Student: The target is a bacterial FecR C-terminal domain-containing protein, possibly just one domain of it: MEYISWKDGYMQLNKATLTDVLKKIGRYYNIEFNYDAALNLQDQTCSGKLFLSDNLNDVLESFSKMTFLEYITMNDGVIYIDRPGKL

The starting antibody Fv, numbered sequentially along each chain, is: VH: EVQLVESGGGVVQPGGSLRLSCAASGFTISSYAMHWVRQAPGKGLEWVSVIRGGRGYTYYADSVKGRFSISRDDSKNSLYLQMNSLRTEDTALYYCAKGMPDFRYKPTEQINAMDVWGQGTTVTVSS VL: QSVLTQPPSASGTPGQRVTISCSGSSSRIARLLVNWYQQLPGTAPKLLIYSNNKRPSGVPDRFSGSKSGTSASLAISGLQSEDEADYYCAAEISNKRAVFGGGTKLTVL

A model of the two together, with the target as the first chain:
Amino acid sequence: MEYISWKDGYMQLNKATLTDVLKKIGRYYNIEFNYDAALNLQDQTCSGKLFLSDNLNDVLESFSKMTFLEYITMNDGVIYIDRPGKL
Amino acid sequence: EVQLVESGGGVVQPGGSLRLSCAASGFTISSYAMHWVRQAPGKGLEWVSVIRGGRGYTYYADSVKGRFSISRDDSKNSLYLQMNSLRTEDTALYYCAKGMPDFRYKPTEQINAMDVWGQGTTVTVSS
Amino acid sequence: QSVLTQPPSASGTPGQRVTISCSGSSSRIARLLVNWYQQLPGTAPKLLIYSNNKRPSGVPDRFSGSKSGTSASLAISGLQSEDEADYYCAAEISNKRAVFGGGTKLTVL
């Protein structure tokens, strides 16, 4: 019952794993995410609408609010993901 | 020449309000992250707030969240800081600062690199 | 309470090389992008270094930035009396918030 679909400027998420969501965002914007395997993001899911815009930072803010993860930009556009308070 | 000029500082009692202004010239503020940074007398720099380019998402230091509101008026090329429920620890010189370009598809590692600063405006909160 | 820790003071004599350190409250400073600011007495801060090691136009190459392990460093070579100032490291922390270190007062002897 899990899926990610693109429609009308958003991704529809239905119990989508966080690693799959990040992978789709990364492909759409041509960016790379990095995070510690100990976060176990492949075991976490989210549901809702993730609106995609021509401003990547808006998308990352929406993802952060939906998942309660934090992010920071590294050299060469790599985005590092971690739990609150760890960045 | 790129220039930032702050105004609106003054003396207020605790619980009072002030609105700081920052007039920008030589660039379009809606294309850049714009910051407020403060420095209490004899102390170091403390970041207060940013408004992002474009849509203008805002972020605040925990110490001011819920009390301060950053905004801009693109037609006047001006940045503002509304300060409510002021406390004595808010006493500081408040600087306006320009960040780097705030782009849409490429994350900018430089958003918090503040390359142009104003001279600051003084806020004193005392009873 | 600073997330970034700097020594409160540093000193050197003209012509020497001085290094000012900046360490994070966690072991993650190696992943942060660090900026450095100079604040001469009575003036606004000036950006010296951004993104760990890049110099803005007009900053002399005797100022350099680096990171090693869990700390970042500002190096000033060929120290001059006009380098006497406060120096701040800064970084972006989660969700695009910025933070400054506590500052280092550099004295030129």

How does it sit?

Tutor: It has no reliable placement on the target. Every structure and outcome here is computed, and no binding is measured.

Student: The first candidate is light I93V in CDR-L3, with no known contacts to lose. Is it predicted to bind better?

Tutor: No, comparably. Trimming one methyl group leaves the pose unresolved, so the start stays.

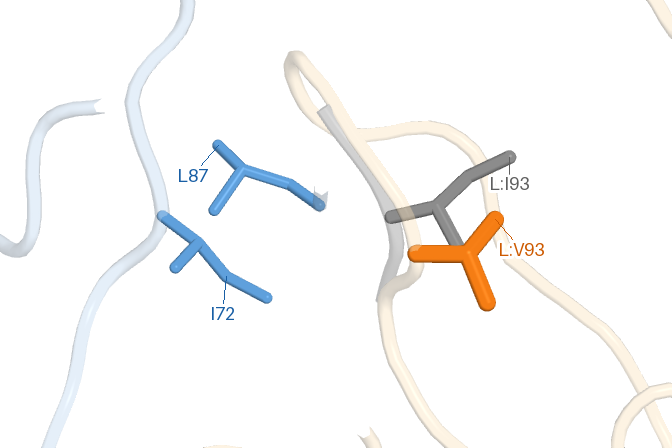
Light I93V with target I72 and L87, with the old side chain gray, the new one orange and target residues blue. Here and below, any dashes link polar atoms that lie close in one sampled model; the discussion ignores those that don't recur across predictions.

Student: What affinity change is expected from heavy P107Q and E109N in CDR-H3, plus light R28N in CDR-L1, all without defined contacts?

Tutor: A decrease. These neutral amides yield no settled pose, so contacts cannot explain it.

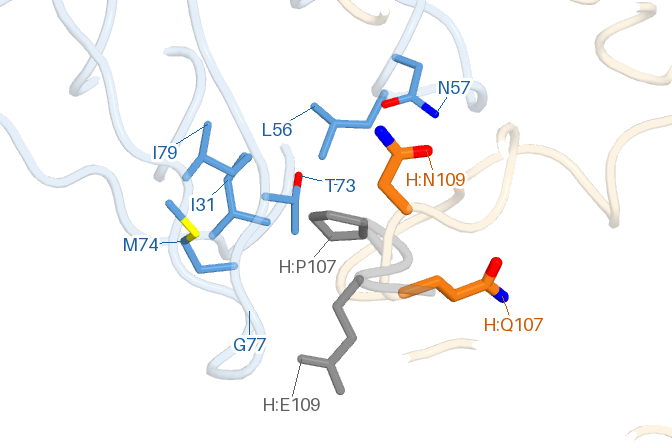
Heavy P107Q and E109N with target I31, L56, T73 and I79.

Student: Is heavy D102T, in the unplaced CDR-H3, better, worse or the same?

Tutor: Predicted worse, and still unplaced. Simply removing this charge apparently isn't enough.

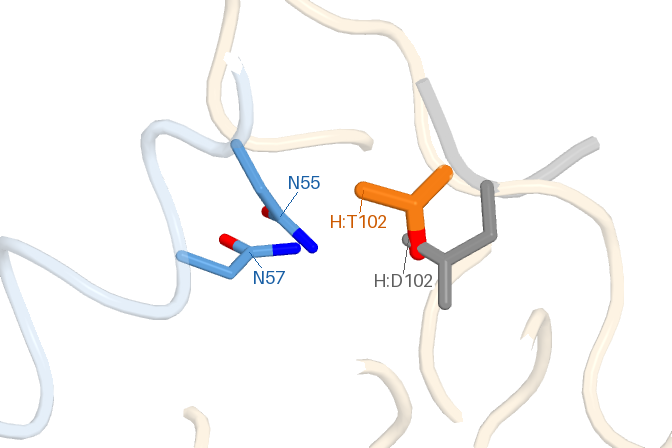
Heavy D102T with target N55 and N57.

Student: Are heavy P107I and E109K with light R28S, again lacking known partners, predicted to improve binding?

Tutor: No, to weaken it. No dependable interface emerges to show why.

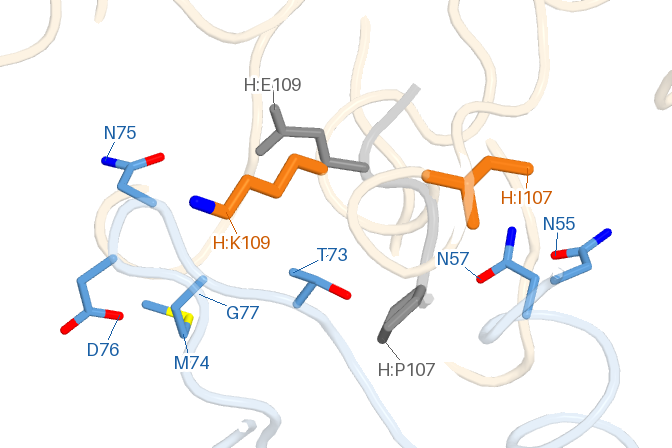
Heavy P107I and E109K with target N55, N57 and T73 to G77.

Student: What is expected from heavy R52K and Y57K in CDR-H2, plus light E92P, none with established contacts?

Tutor: Lower predicted affinity, with the placement still uncertain. We keep the start.

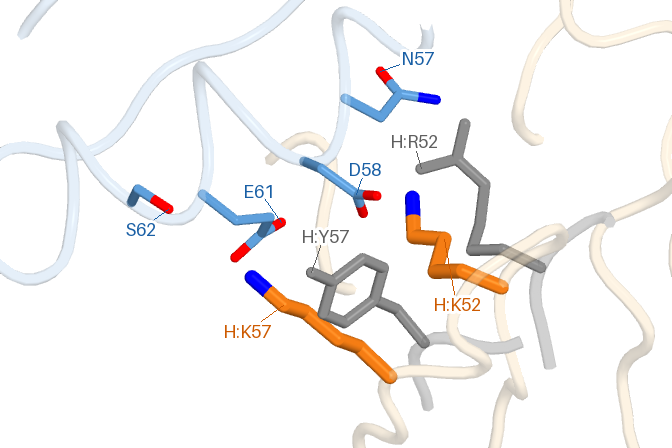
Heavy Y57K and R52K with target N57, D58, E61 and S62.

Student: How do heavy D102N and T108P with light E92A compare, from that same unplaced start?

Tutor: Predicted better, making this the best design so far. A pose emerges, with heavy P108 against target N57 and light A92 grazing target I72, while heavy N102 has no consistent partner. Proline may stiffen the loop, and shedding two negative charges may suit an acidic site, but the swaps aren't separated.

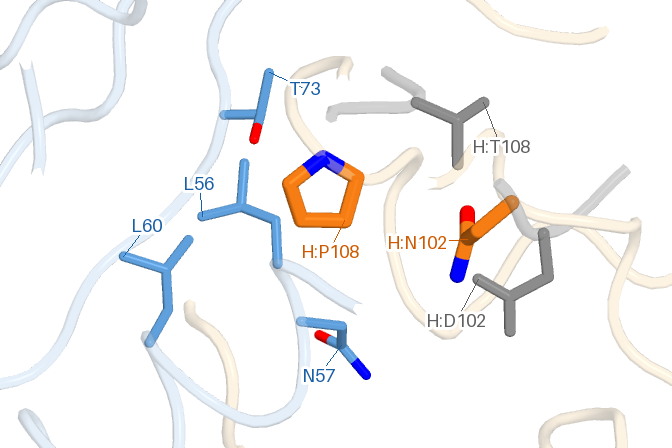
Heavy T108P and D102N with target L56, N57, L60 and T73.

Student: Next come heavy R52F, Y59K and P107E. R52 forms a salt bridge and Y59 a hydrogen bond with target E61, while P107 rests on target I31, T73 and I79. Is this predicted to bind better?

Tutor: No, far worse, and the pose is lost. Removing two partners of E61 while putting a charge against a largely nonpolar patch could both contribute.

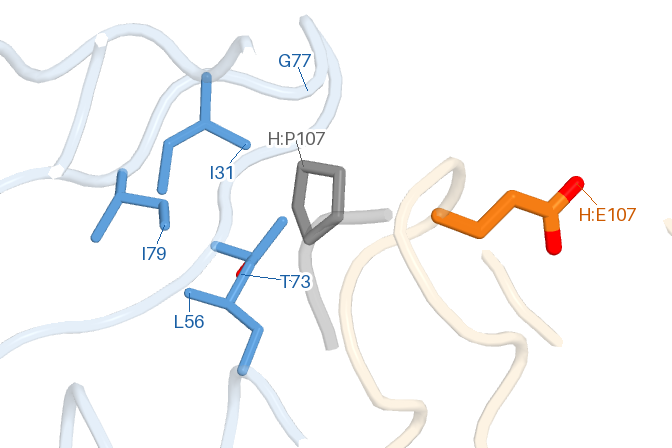
Heavy P107E with target I31, L56, T73, G77 and I79.

Student: Light I93 now brushes target I72 and L87. What is the expected affinity change for I93V in this background?

Tutor: An increase, so it is carried forward. Valine brushes the same residues, leaving the gain unexplained. Notice that a swap with no clear effect earlier can matter once the binder has a pose.

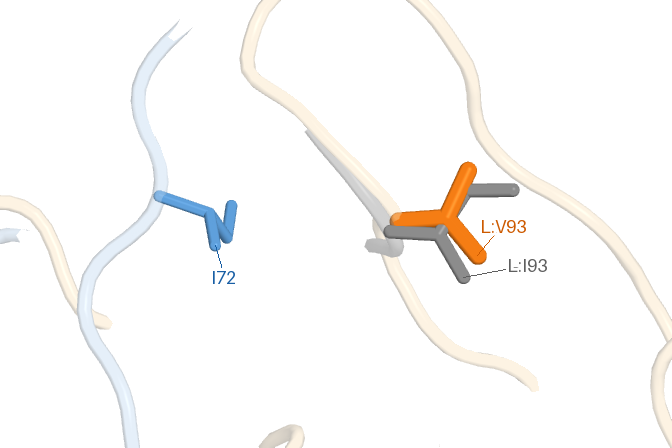
Light I93V with target I72.

Student: Now heavy F103S, E109P and I111L. F103 has no regular partner, E109 lies against target T73, and I111 grazes target I72. Better, worse or the same?

Tutor: Predicted better, and all three stay. The pose shifts: heavy P109 meets target L56, while S103 and L111 hold no lasting contact. The backbones of heavy G53 and R55 gain hydrogen bonds to target N57 and D58, though heavy R104 releases target D54 and L56. A second new proline may help shape the loop, but no swap is isolated.

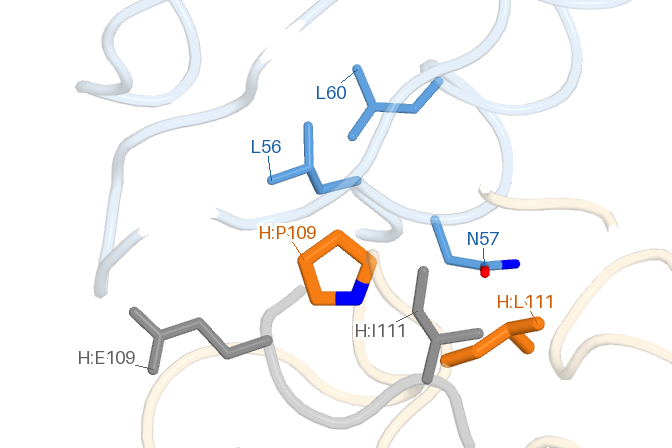
Heavy E109P and I111L with target L56, N57 and L60.

Student: Take heavy Y105F with light R28S and K96T. Y105 hydrogen-bonds to target Y29's backbone and touches target L56, R28 bonds to target L87's backbone, and K96 lies against target E70. Is binding predicted to improve?

Tutor: No, it is far worse. The pose moves, heavy F105 only skims target D54, and light S28 disengages. Light T96 gains a hydrogen bond to E70, which probably cannot make up for losing the tyrosine hydroxyl and arginine's reach.

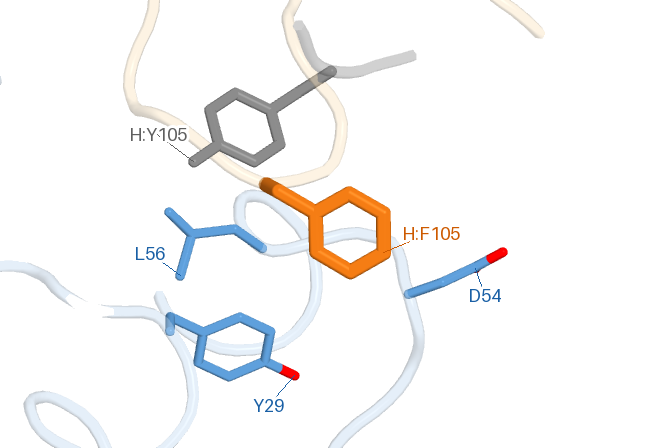
Heavy Y105F with target Y29, D54 and L56.

Student: Consider heavy P109I with light L33G and N95V. P109 touches target L56, L33 skims target T73 and M74, and N95 hydrogen-bonds to target E61, S64 and Y71's backbone. What change is expected?

Tutor: A large drop in predicted affinity, with no reliable pose. Valine cannot make asparagine's side-chain hydrogen bonds, a plausible cause, though the other swaps may also loosen their loops.

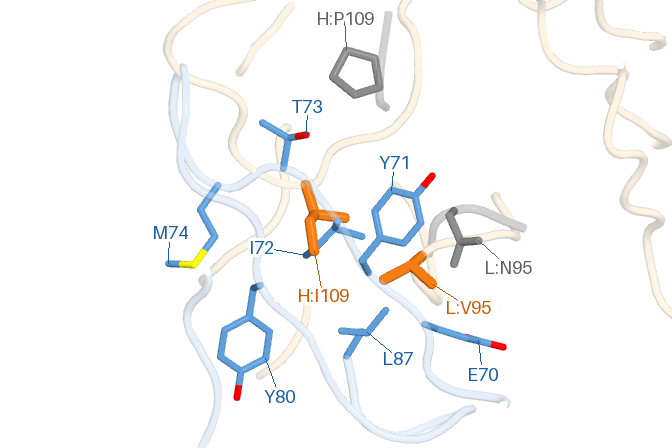
Light N95V and heavy P109I with target E70 to M74, Y80 and L87.

Student: And heavy R52L with light R28M and L33D? R52 has its salt bridge to target E61 and hydrogen bonds to target N57 and Y71, while R28 holds target L87 and L33 skims target T73 and M74. How does it compare?

Tutor: Predicted far worse, and the placement becomes uncertain. Nonpolar replacements for both arginines give up their polar bonds, which likely matters, and the added negative charge may hurt too.

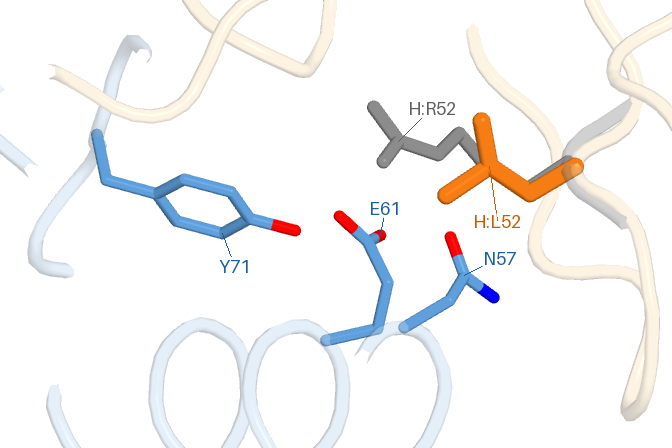
Heavy R52L with target N57, E61 and Y71.

Student: Heavy I29V in CDR-H1, with heavy K106D and A113I, changes three residues without stable target contacts. Is it predicted to bind better?

Tutor: Yes, and it becomes the best design so far. Of the three, only D106 reaches the target, grazing L56. Elsewhere, heavy R55 gains a salt bridge to target D54, heavy N102 meets target N57, and heavy S103 pairs backbones with target L56, while a few other contacts lapse. The benefit seems indirect, perhaps through loop shape.

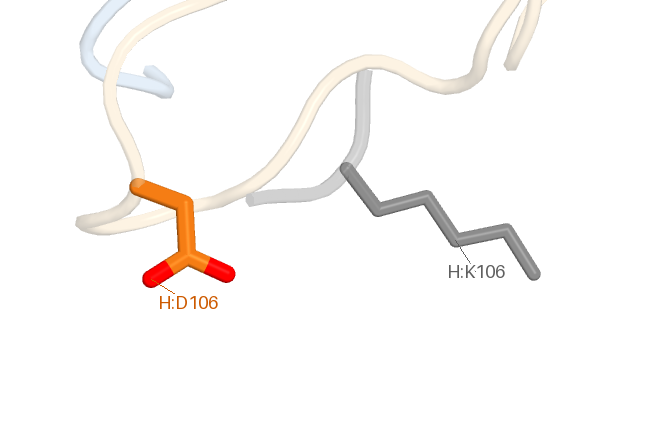
Heavy K106D, with no target residue close enough to be drawn.

Student: Heavy N102 nestles against target N55 and N57. What is expected from N102D alone?

Tutor: A large decrease in predicted affinity. Aspartate only skims those residues, and heavy R52 and R55 lose their salt bridges, although light K96 gains one. The side chains are similar in size, so I suspect the negative charge near target D54 and D58, or the lost amide donor. Threonine's earlier result suggests that neutrality alone may not suffice.

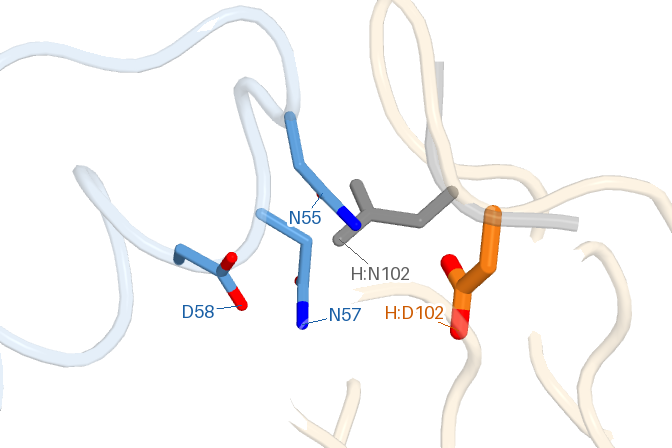
Heavy N102D with target N55, N57 and D58.

Student: Next are heavy R104N with light R28Y and R31I. R104 pairs backbones with target L56, R28 touches target K86 and L87 and bonds to K86's backbone, and R31 lies on target Y80. Better, worse or the same?

Tutor: Predicted worse. The packing and backbone pairing survive, and heavy N104 touches target D54. However, light Y28 lacks the hydrogen bond, and heavy R55 loses its salt bridge. Removing three positive charges may be costly against this acidic surface.

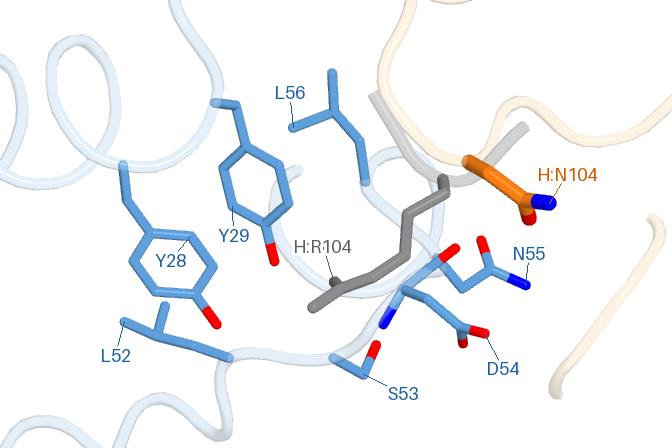
Heavy R104N with target Y28, Y29 and L52 to L56.

Student: Heavy P107 sits against target I31, T73, G77 and I79. Is P107R predicted to be the better binder?

Tutor: No, comparable, so proline stays. Arginine just brushes target I31 and L56, and heavy R104 replaces heavy R55 as target D54's salt-bridge partner. Such rearrangements may offset the lost packing.

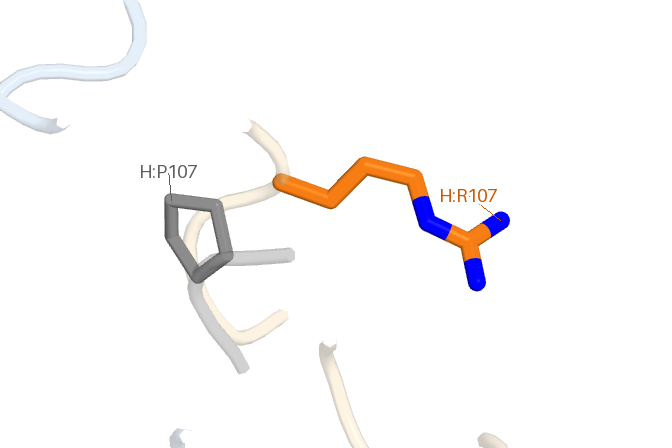
Heavy P107R, with no target residue close enough to be drawn.

Student: What change is expected from heavy D106K and Q110N with light N95I? D106 grazes target L56, Q110 bonds to target T73's backbone, and N95 bonds to target E61, S64 and Y71.

Tutor: A steep fall in predicted affinity, without a settled pose. Again a nonpolar residue at light 95 accompanies that loss, though the two heavy swaps could share the blame.

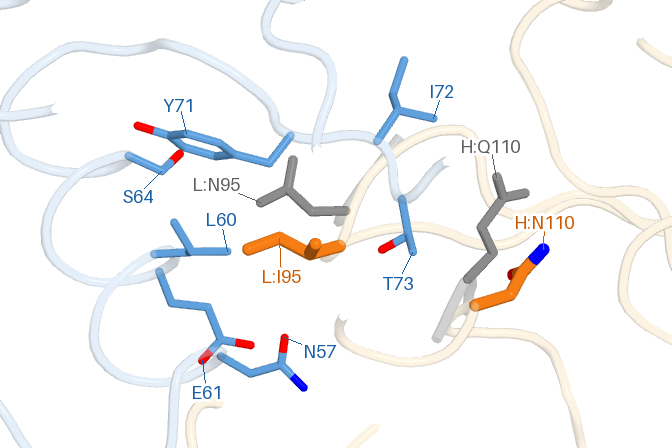
Light N95I and heavy Q110N with target E61, S64, Y71 and T73.

Student: How do heavy R52Y, D106T and Q110N compare? R52 forms a salt bridge with target E61, D106 grazes target L56, and Q110 bonds to target T73's backbone.

Tutor: Predicted far worse. Y52 hydrogen-bonds to target E61 and Y71 but supplies no charge, and T106 still grazes L56. N110 loses contact, probably because it is shorter, and heavy R55 loses its bonds to target D54 and D58.

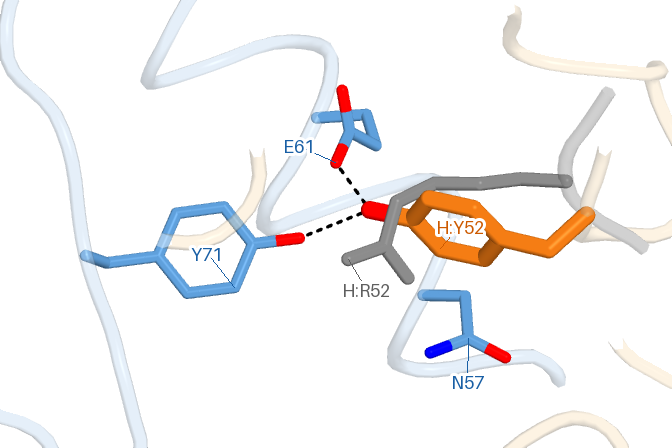
Heavy R52Y with target N57, E61 and Y71.

Student: Which design is best overall?

Tutor: The one with heavy I29V, D102N, F103S, K106D, T108P, E109P, I111L and A113I, plus light E92A and I93V. It is predicted to bind far better than the start, with a confidently modelled interface: VH: EVQLVESGGGVVQPGGSLRLSCAASGFTVSSYAMHWVRQAPGKGLEWVSVIRGGRGYTYYADSVKGRFSISRDDSKNSLYLQMNSLRTEDTALYYCAKGMPNSRYDPPPQLNIMDVWGQGTTVTVSS VL: QSVLTQPPSASGTPGQRVTISCSGSSSRIARLLVNWYQQLPGTAPKLLIYSNNKRPSGVPDRFSGSKSGTSASLAISGLQSEDEADYYCAAAVSNKRAVFGGGTKLTVL

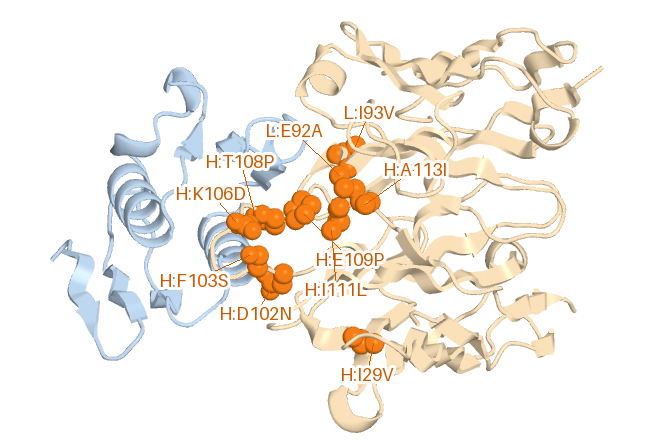
The final complex, with the target pale blue, the binder pale orange and side chains that differ from the start as orange spheres.

Student: What does this target want from a binder?

Tutor: The predictions favor positive charges and hydrogen-bond donors facing its acidic helical region. Heavy R52, heavy Y59 and light N95 converge on target E61, while heavy R55 pairs with target D54. Asparagine rather than aspartate at heavy 102 is the clearest side-chain preference.

They also favor bonds to the target's backbone: heavy S103 and R104 with L56, heavy Q110 with T73, light N95 with Y71, and light R28 with K86. Heavy P108 fits against target N57 and L60, and heavy Y105 against target Y29. Valine is preferred to isoleucine at light 93, while heavy 107 accepts proline or arginine.

Avoid a negative charge at heavy 102, and be wary of replacing heavy R52 or light R28, shortening heavy Q110, or making light 95 nonpolar. Those last warnings are less certain, because each comes from swaps made in combination.